# Antibody loops against a pentapeptide repeat protein

The target is a pentapeptide repeat-containing protein from Sphingobacteriaceae. Its site mixes greasy side chains with charges and amides across helices and loops, so a binder must cover the former without stranding the latter. All structures and effects on binding here come from prediction, not measurement.

Target sequence: MFHTCELKEVDFEQCNLTQSIFDNCNLLNSKFFHSVLEKVDFRTAYNYSIDPDNNKLKKAKFSLIGLPGLLEKYNIDIS

Starting antibody Fv: VH: QVQLVESGGGVAQPGRSLRLSCAASGFTFSTGATHWVRQAPGKGLEWVAGIRNNNGKKYYTDSVKGRFTISRDNSRSTLYLDINSLRAEDTAVYYCARLQAGPGGLLEALWGLGTLVTVSS VL: DIQVTQSPSSLSAFVGDRVTITCRASQGVLELLNWYQQKPGRAPKLLISSANKLQRGVPSRFTASGSGTHFTLTISSLQPEDFATYYCQQFSFYTFGAFGGGTKVDIK

Computed backbone of the complex, before any changes:
Amino acid sequence: MFHTCELKEVDFEQCNLTQSIFDNCNLLNSKFFHSVLEKVDFRTAYNYSIDPDNNKLKKAKFSLIGLPGLLEKYNIDIS
Amino acid sequence: QVQLVESGGGVAQPGRSLRLSCAASGFTFSTGATHWVRQAPGKGLEWVAGIRNNNGKKYYTDSVKGRFTISRDNSRSTLYLDINSLRAEDTAVYYCARLQAGPGGLLEALWGLGTLVTVSS
Amino acid sequence: DIQVTQSPSSLSAFVGDRVTITCRASQGVLELLNWYQQKPGRAPKLLISSANKLQRGVPSRFTASGSGTHFTLTISSLQPEDFATYYCQQFSFYTFGAFGGGTKVDIK
């Protein structure tokens, strides 16, 4: 469990973070690559960019405002 | 530490052009969208233009289409507004602004202090 | 494009009064509407995001509600520092939409 952490530029490659909580954590430029993120709570985390195609996200929790962090590679227009 | 700083305002004659700049620091500029909002003296806020920083897609309010050009340089973390064919109604304070996710997962609004453009004959 | 209209354009009130400001969108915007406070010579300050989410450091006398096309901002007991101009703003996540015309709240 992480509380109010500055987790900038961290490499979470091949990590099992099941049920972890990133509470109020700044994840700027951190990489999640081939990691198990099932049931992870990202609802108060910010600045993350997580590719859903390269991580296991089953039942992970996100806030509505943070959802664009899952979509960066697709260049989708939201209006 | 997070900042937006505008520059390039001043006095100009109608029909002339100006370039406004907005220097960004303390966040990743190449993602999200960045905007210009203007406010004429004694008037309300008017969104003018926005740009998606990653792909450069541009958006304008109808009143400035064809005269204003928004652009950005991700390597310099700088937003631009090129104002052509200046008119008296373009007189305003121009703000650089942005919405992003912030601490606690709450929306954060970033605003510069503004730069004044005065168009007079 | 989505149009946003705000009412009233101005009001005068005493300290301690309850005031309500209304914002209407020309089409449904879910809860994607912000409220700002602006004092003369300053940039706007975000008070409430996403229809009802109070920003850090904003007093609890500020509340807001609404969804779709109809939104309200309420100040339950005006204080001297609340005399300012208030704007609503439609947004789509990180992109700006229209601002309301503003409501100037003056001392009566």

H: and L: mark the binder's heavy and light chains, each numbered sequentially. Residues given with a number but no prefix belong to the target. The starting design, which the model cannot place reliably, is the first running best.

## Loops of the starting Fv

The first variant pairs H:Asn55 to Gln in CDR-H2 with H:Pro103 to Met in CDR-H3, where neither original residue has a dependable contact. It is predicted to associate less readily than the running best. Its placement is also uncertain, so contacts offer no explanation.

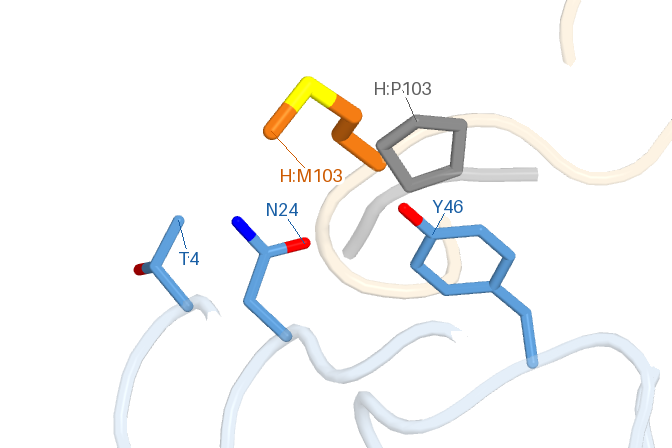
H:Pro103 to Met near target Thr4, Asn24 and Tyr46, with the old side chain gray, the new one orange and target residues blue. Here and below, any dashes link polar atoms that lie close in one sampled model; the text follows the consensus of the predictions, so the two can differ.

Next come H:Arg52 to Ser in CDR-H2 and L:Tyr94 to Asn in CDR-L3, again without known partners. Per the model, the pair probably impairs recognition. Both side chains shrink, but the complex is too uncertain to show why that matters.

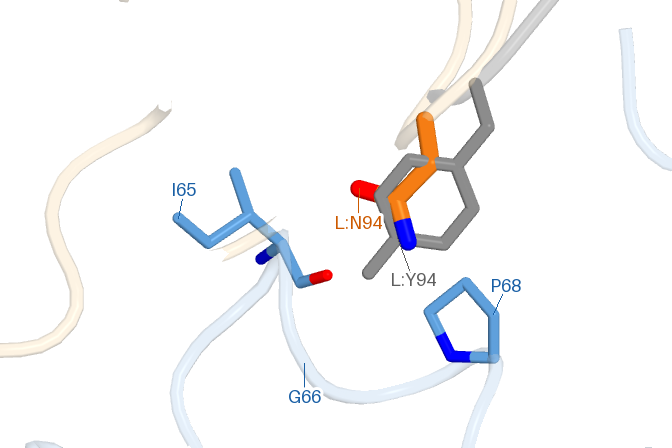
L:Tyr94 to Asn near target Ile65, Gly66 and Pro68.

H:Ser30 to Asp in CDR-H1 and L:Ser92 to Asn in CDR-L3 replace two serines with no established contacts. This variant is expected to bind about as tightly as the running best. L:Asn92 rests against Ile78 and Ser79, while H:Asp30 finds no consistent partner. Neither mutation is kept.

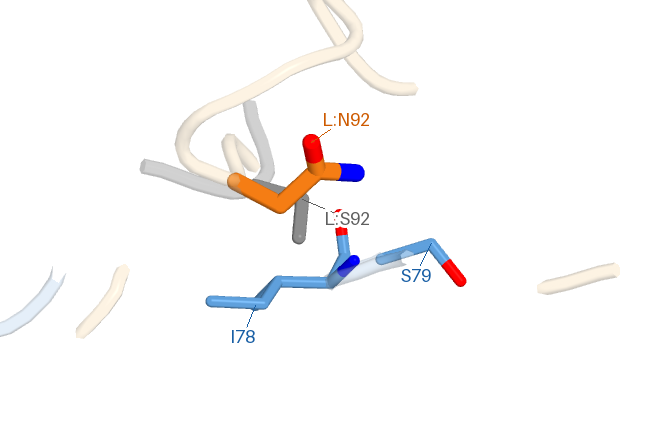
L:Ser92 to Asn near target Ile78 and Ser79.

H:Gly105 to Leu adds a side chain to CDR-H3, whose contacts are still undefined. In the prediction, it seems to hurt binding. The complex stays unresolved, though the loop may need glycine's flexibility.

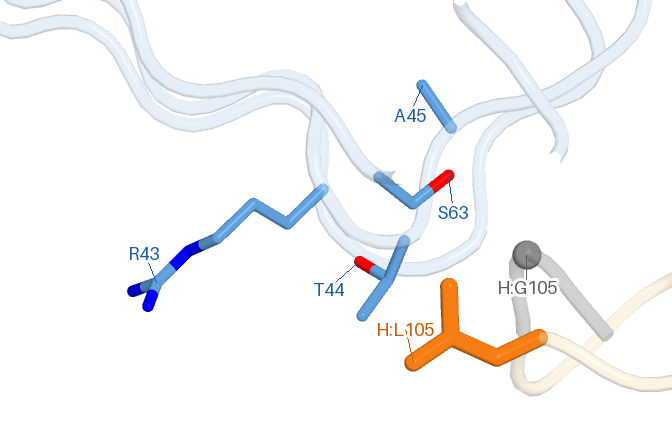
H:Gly105 to Leu near target Arg43, Thr44, Ala45 and Ser63.

## CDR-H1 and CDR-H3

H:Thr28 to Leu in CDR-H1 comes with H:Gly104 to His in CDR-H3, neither from a well-defined position on the target. Relative to the running best, they make a better predicted binder. H:His104 lies against Asn24 and hydrogen-bonds to it through both backbone and side chain. H:Leu28 grazes Leu28, Asn29, Asn47 and Ser49. The histidine may supply an anchor, but the credit cannot be divided. Both are carried forward.

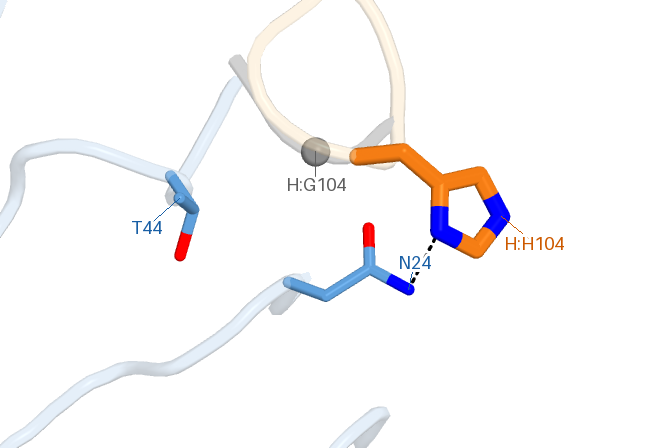
H:Gly104 to His near target Asn24 and Thr44.

H:Thr31 to Val changes a CDR-H1 residue that leans on Glu72. The variant is predicted to associate much more readily and becomes the running best. Valine keeps that contact and adds Pro68, probably because a methyl suits the proline ring better than a hydroxyl does. Elsewhere, L:Phe93 reaches Ile65, and L:Tyr94 and H:Asn54 settle against Glu72, although H:Asn54 loses its hydrogen bond to Asn75.

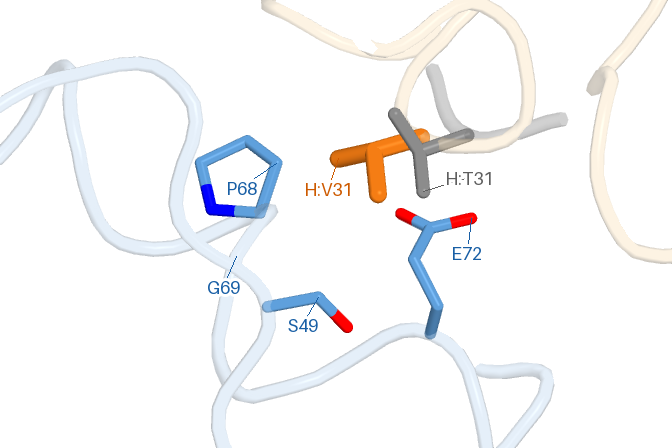
H:Thr31 to Val near target Ser49, Pro68, Gly69 and Glu72.

## CDR-H2 and neighboring loops

H:Arg52 to Glu reverses a charge that forms a salt bridge with Asp77 and hydrogen-bonds to the Ile76 backbone. Per the model, it probably impairs recognition severely. The glutamate bonds to the Ile78 backbone but sits close to Asp77, and H:Asn54 lets go of Glu72. Repulsion between the carboxylates likely outweighs the new hydrogen bonds that form nearby.

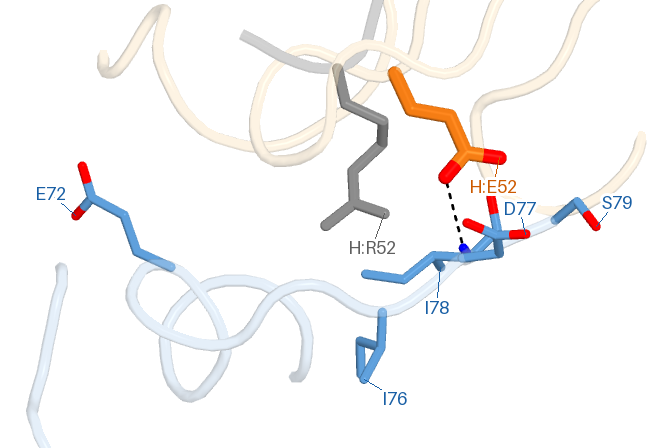
H:Arg52 to Glu near target Glu72, Ile76, Asp77, Ile78 and Ser79.

H:Asn55 to Arg and H:His104 to Leu replace residues that hydrogen-bond to Asn75 and Asn24, respectively. The variant is expected to bind far more loosely. H:Arg55 bonds to the Lys73 backbone instead, and H:Leu104 stays against Asn24, keeping the backbone bond but losing the side-chain one. Either lost polar pairing could be responsible.

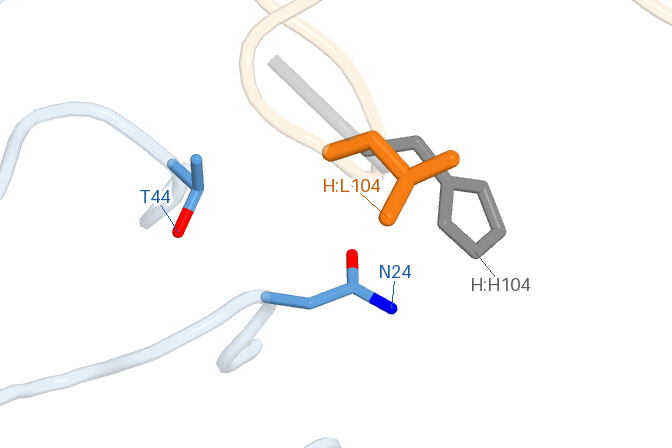
H:His104 to Leu near target Asn24 and Thr44.

H:Leu28 to Arg puts a charge where leucine now nestles against Leu28, Asn47 and Ser49. In the prediction, it seems to hurt binding badly. Arginine retains only Ser49 of these and forms a salt bridge with Glu72, while H:Asn54 loses Glu72 and H:Arg52 shifts its backbone partner from Ile76 to Ile78. The new ion pair apparently cannot repay the lost packing and disturbed neighbors.

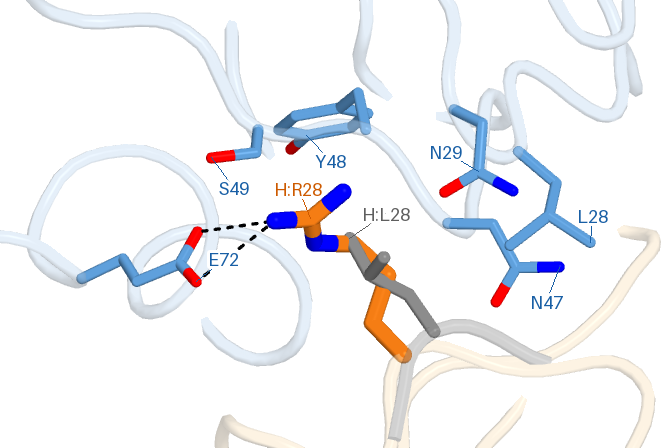
H:Leu28 to Arg near target Leu28, Asn29, Asn47, Tyr48, Ser49 and Glu72.

H:Asn54 to Phe changes a CDR-H2 residue that touches Glu72 and hydrogen-bonds to its backbone. Relative to the running best, it makes a better predicted binder, and it is kept. The ring lies across Glu72 and Lys73, and the backbone of H:Gly32 gains a hydrogen bond to Glu72. Charged side chains have nonpolar stems, and covering them plausibly repays the bond given up.

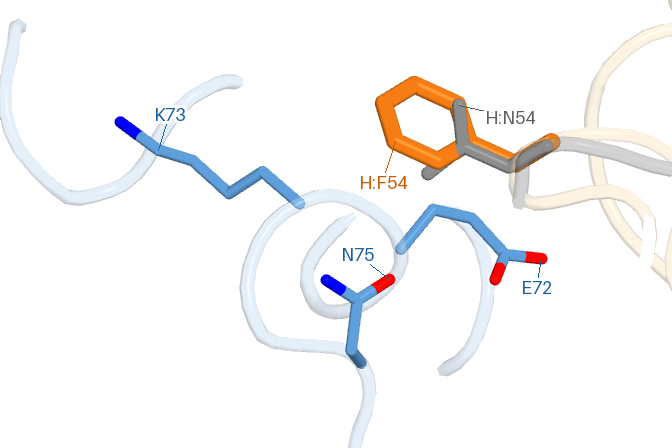
H:Asn54 to Phe near target Glu72, Lys73 and Asn75.

H:Leu28 to Thr and H:Val31 to Tyr alter CDR-H1 together. The leucine contacts Leu28, Asn47, Tyr48 and Ser49, with a backbone hydrogen bond to Asn47, and the valine meets Pro68 and Glu72. The variant is predicted to associate far less readily. Threonine only skims the surface, tyrosine misses Pro68, and L:Phe93 and L:Tyr94 lose their packing against Ile65 and Glu72, respectively. Threonine may be too short, tyrosine too bulky, or both.

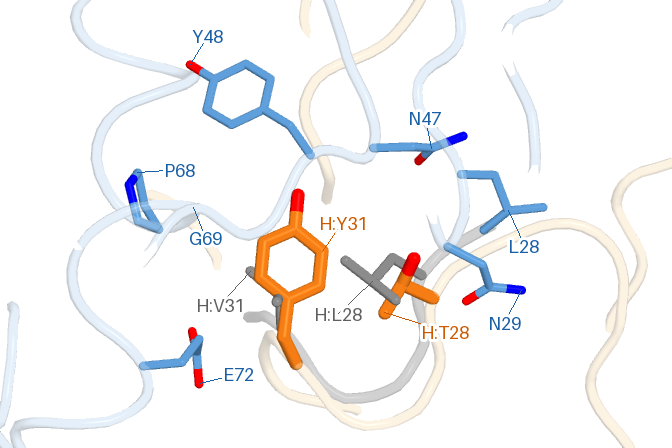
H:Leu28 to Thr and H:Val31 to Tyr near target Leu28, Asn29, Asn47, Tyr48, Pro68, Gly69 and Glu72.

H:Phe54 to Gly removes the ring covering Glu72 and Lys73. Per the model, this probably impairs recognition greatly. Glycine hardly reaches Glu72, H:Leu28 loses Tyr48, and L:Phe93 loses Ile65. Together with the asparagine result, this suggests that the position rewards side-chain surface.

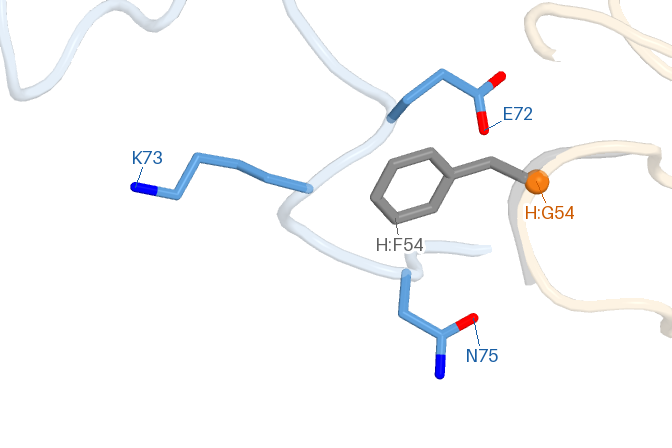
H:Phe54 to Gly near target Glu72, Lys73 and Asn75.

## Backbone and aromatic contacts

H:Gly105 to Glu changes a residue that now shares a backbone-to-backbone hydrogen bond with Thr44. The variant is expected to bind much more loosely, and the model can no longer place it reliably. Since leucine also fared poorly here, the close backbone approach may leave little room for a side chain.

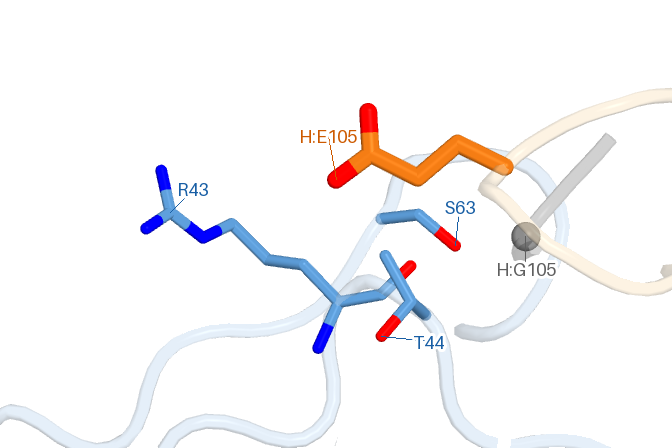
H:Gly105 to Glu near target Arg43, Thr44 and Ser63.

H:Phe27 to Tyr in CDR-H1 accompanies H:Arg52 to Ala. The phenylalanine brushes Leu28 and Asn47, while the arginine forms salt bridges with Glu72 and Asp77 and bonds to the Ile76 backbone. In the prediction, the pair seems to hurt binding badly, leaving no dependable placement. Lost charge pairing is a likely cause, though this variant alone cannot separate the mutations.

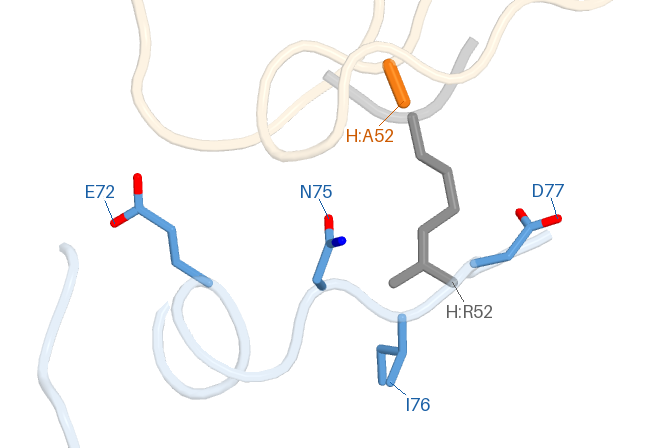
H:Arg52 to Ala near target Glu72, Asn75, Ile76 and Asp77.

L:Tyr94 to Lys replaces a ring that contacts Pro68, Glu72 and Ile78 and hydrogen-bonds to Glu72. Relative to the running best, it makes a far poorer predicted binder. Lysine touches only Ser79, H:Arg52 and H:Lys57 lose their salt bridges to Asp77, and H:Arg52 also loses Ile76. The ring probably helps seat the neighboring loop, which positive charge alone does not do.

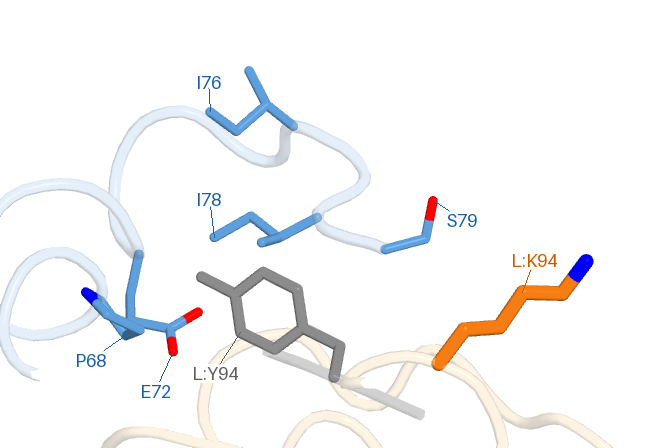
L:Tyr94 to Lys near target Pro68, Glu72, Ile76, Ile78 and Ser79.

H:Phe27 to Tyr, by itself, adds a hydroxyl to the ring that brushes Leu28 and Asn47. The variant is predicted to associate less readily. Tyrosine makes the same faint contacts, but H:Leu28 loses its backbone bond to Asn47, perhaps through a small shift in the loop. The drop is milder than with H:Arg52 to Ala included, which points to a separate cost for losing the arginine.

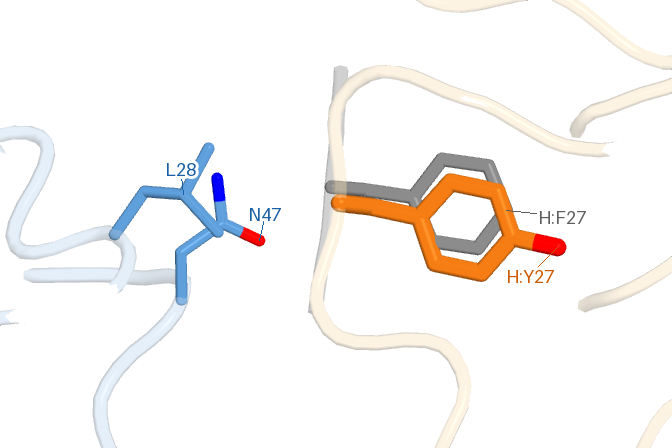
H:Phe27 to Tyr near target Leu28 and Asn47.

## The whole interface

The overall best carries H:Thr28 to Leu, H:Thr31 to Val, H:Asn54 to Phe and H:Gly104 to His. It is predicted to bind far better than the starting design, with a confidently modelled interface.

Final Fv: VH: QVQLVESGGGVAQPGRSLRLSCAASGFLFSVGATHWVRQAPGKGLEWVAGIRNFNGKKYYTDSVKGRFTISRDNSRSTLYLDINSLRAEDTAVYYCARLQAGPHGLLEALWGLGTLVTVSS VL: DIQVTQSPSSLSAFVGDRVTITCRASQGVLELLNWYQQKPGRAPKLLISSANKLQRGVPSRFTASGSGTHFTLTISSLQPEDFATYYCQQFSFYTFGAFGGGTKVDIK

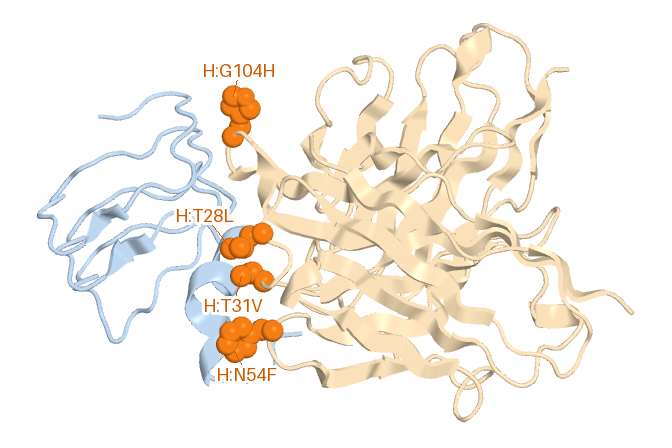
The final complex, with the target pale blue, the binder pale orange and side chains that differ from the start as orange spheres.

The predictions favor nonpolar cover sized to each spot: leucine at H:28 against Leu28 and Asn47 through Ser49, compact valine at H:31 beside Pro68, and phenylalanine at H:54 over Glu72 and Lys73. L:Tyr94 supplies both a ring and a hydrogen bond to Glu72, while L:Phe93 covers Leu64, Ile65, Pro68 and Ile78.

Among polar contacts, they favor arginine at H:52 facing Glu72 and Asp77, supported by H:Lys57, and glycine at H:105 for the backbone bond to Thr44. H:His104 beside Asn24 and H:Asn55 beside Asn75 are also retained, although neither was varied alone.

They disfavor an acid at H:52, side chains at H:105, removal of the ring at H:54, an added hydroxyl at H:27, and trading the packing at H:28 or L:94 for positive charge.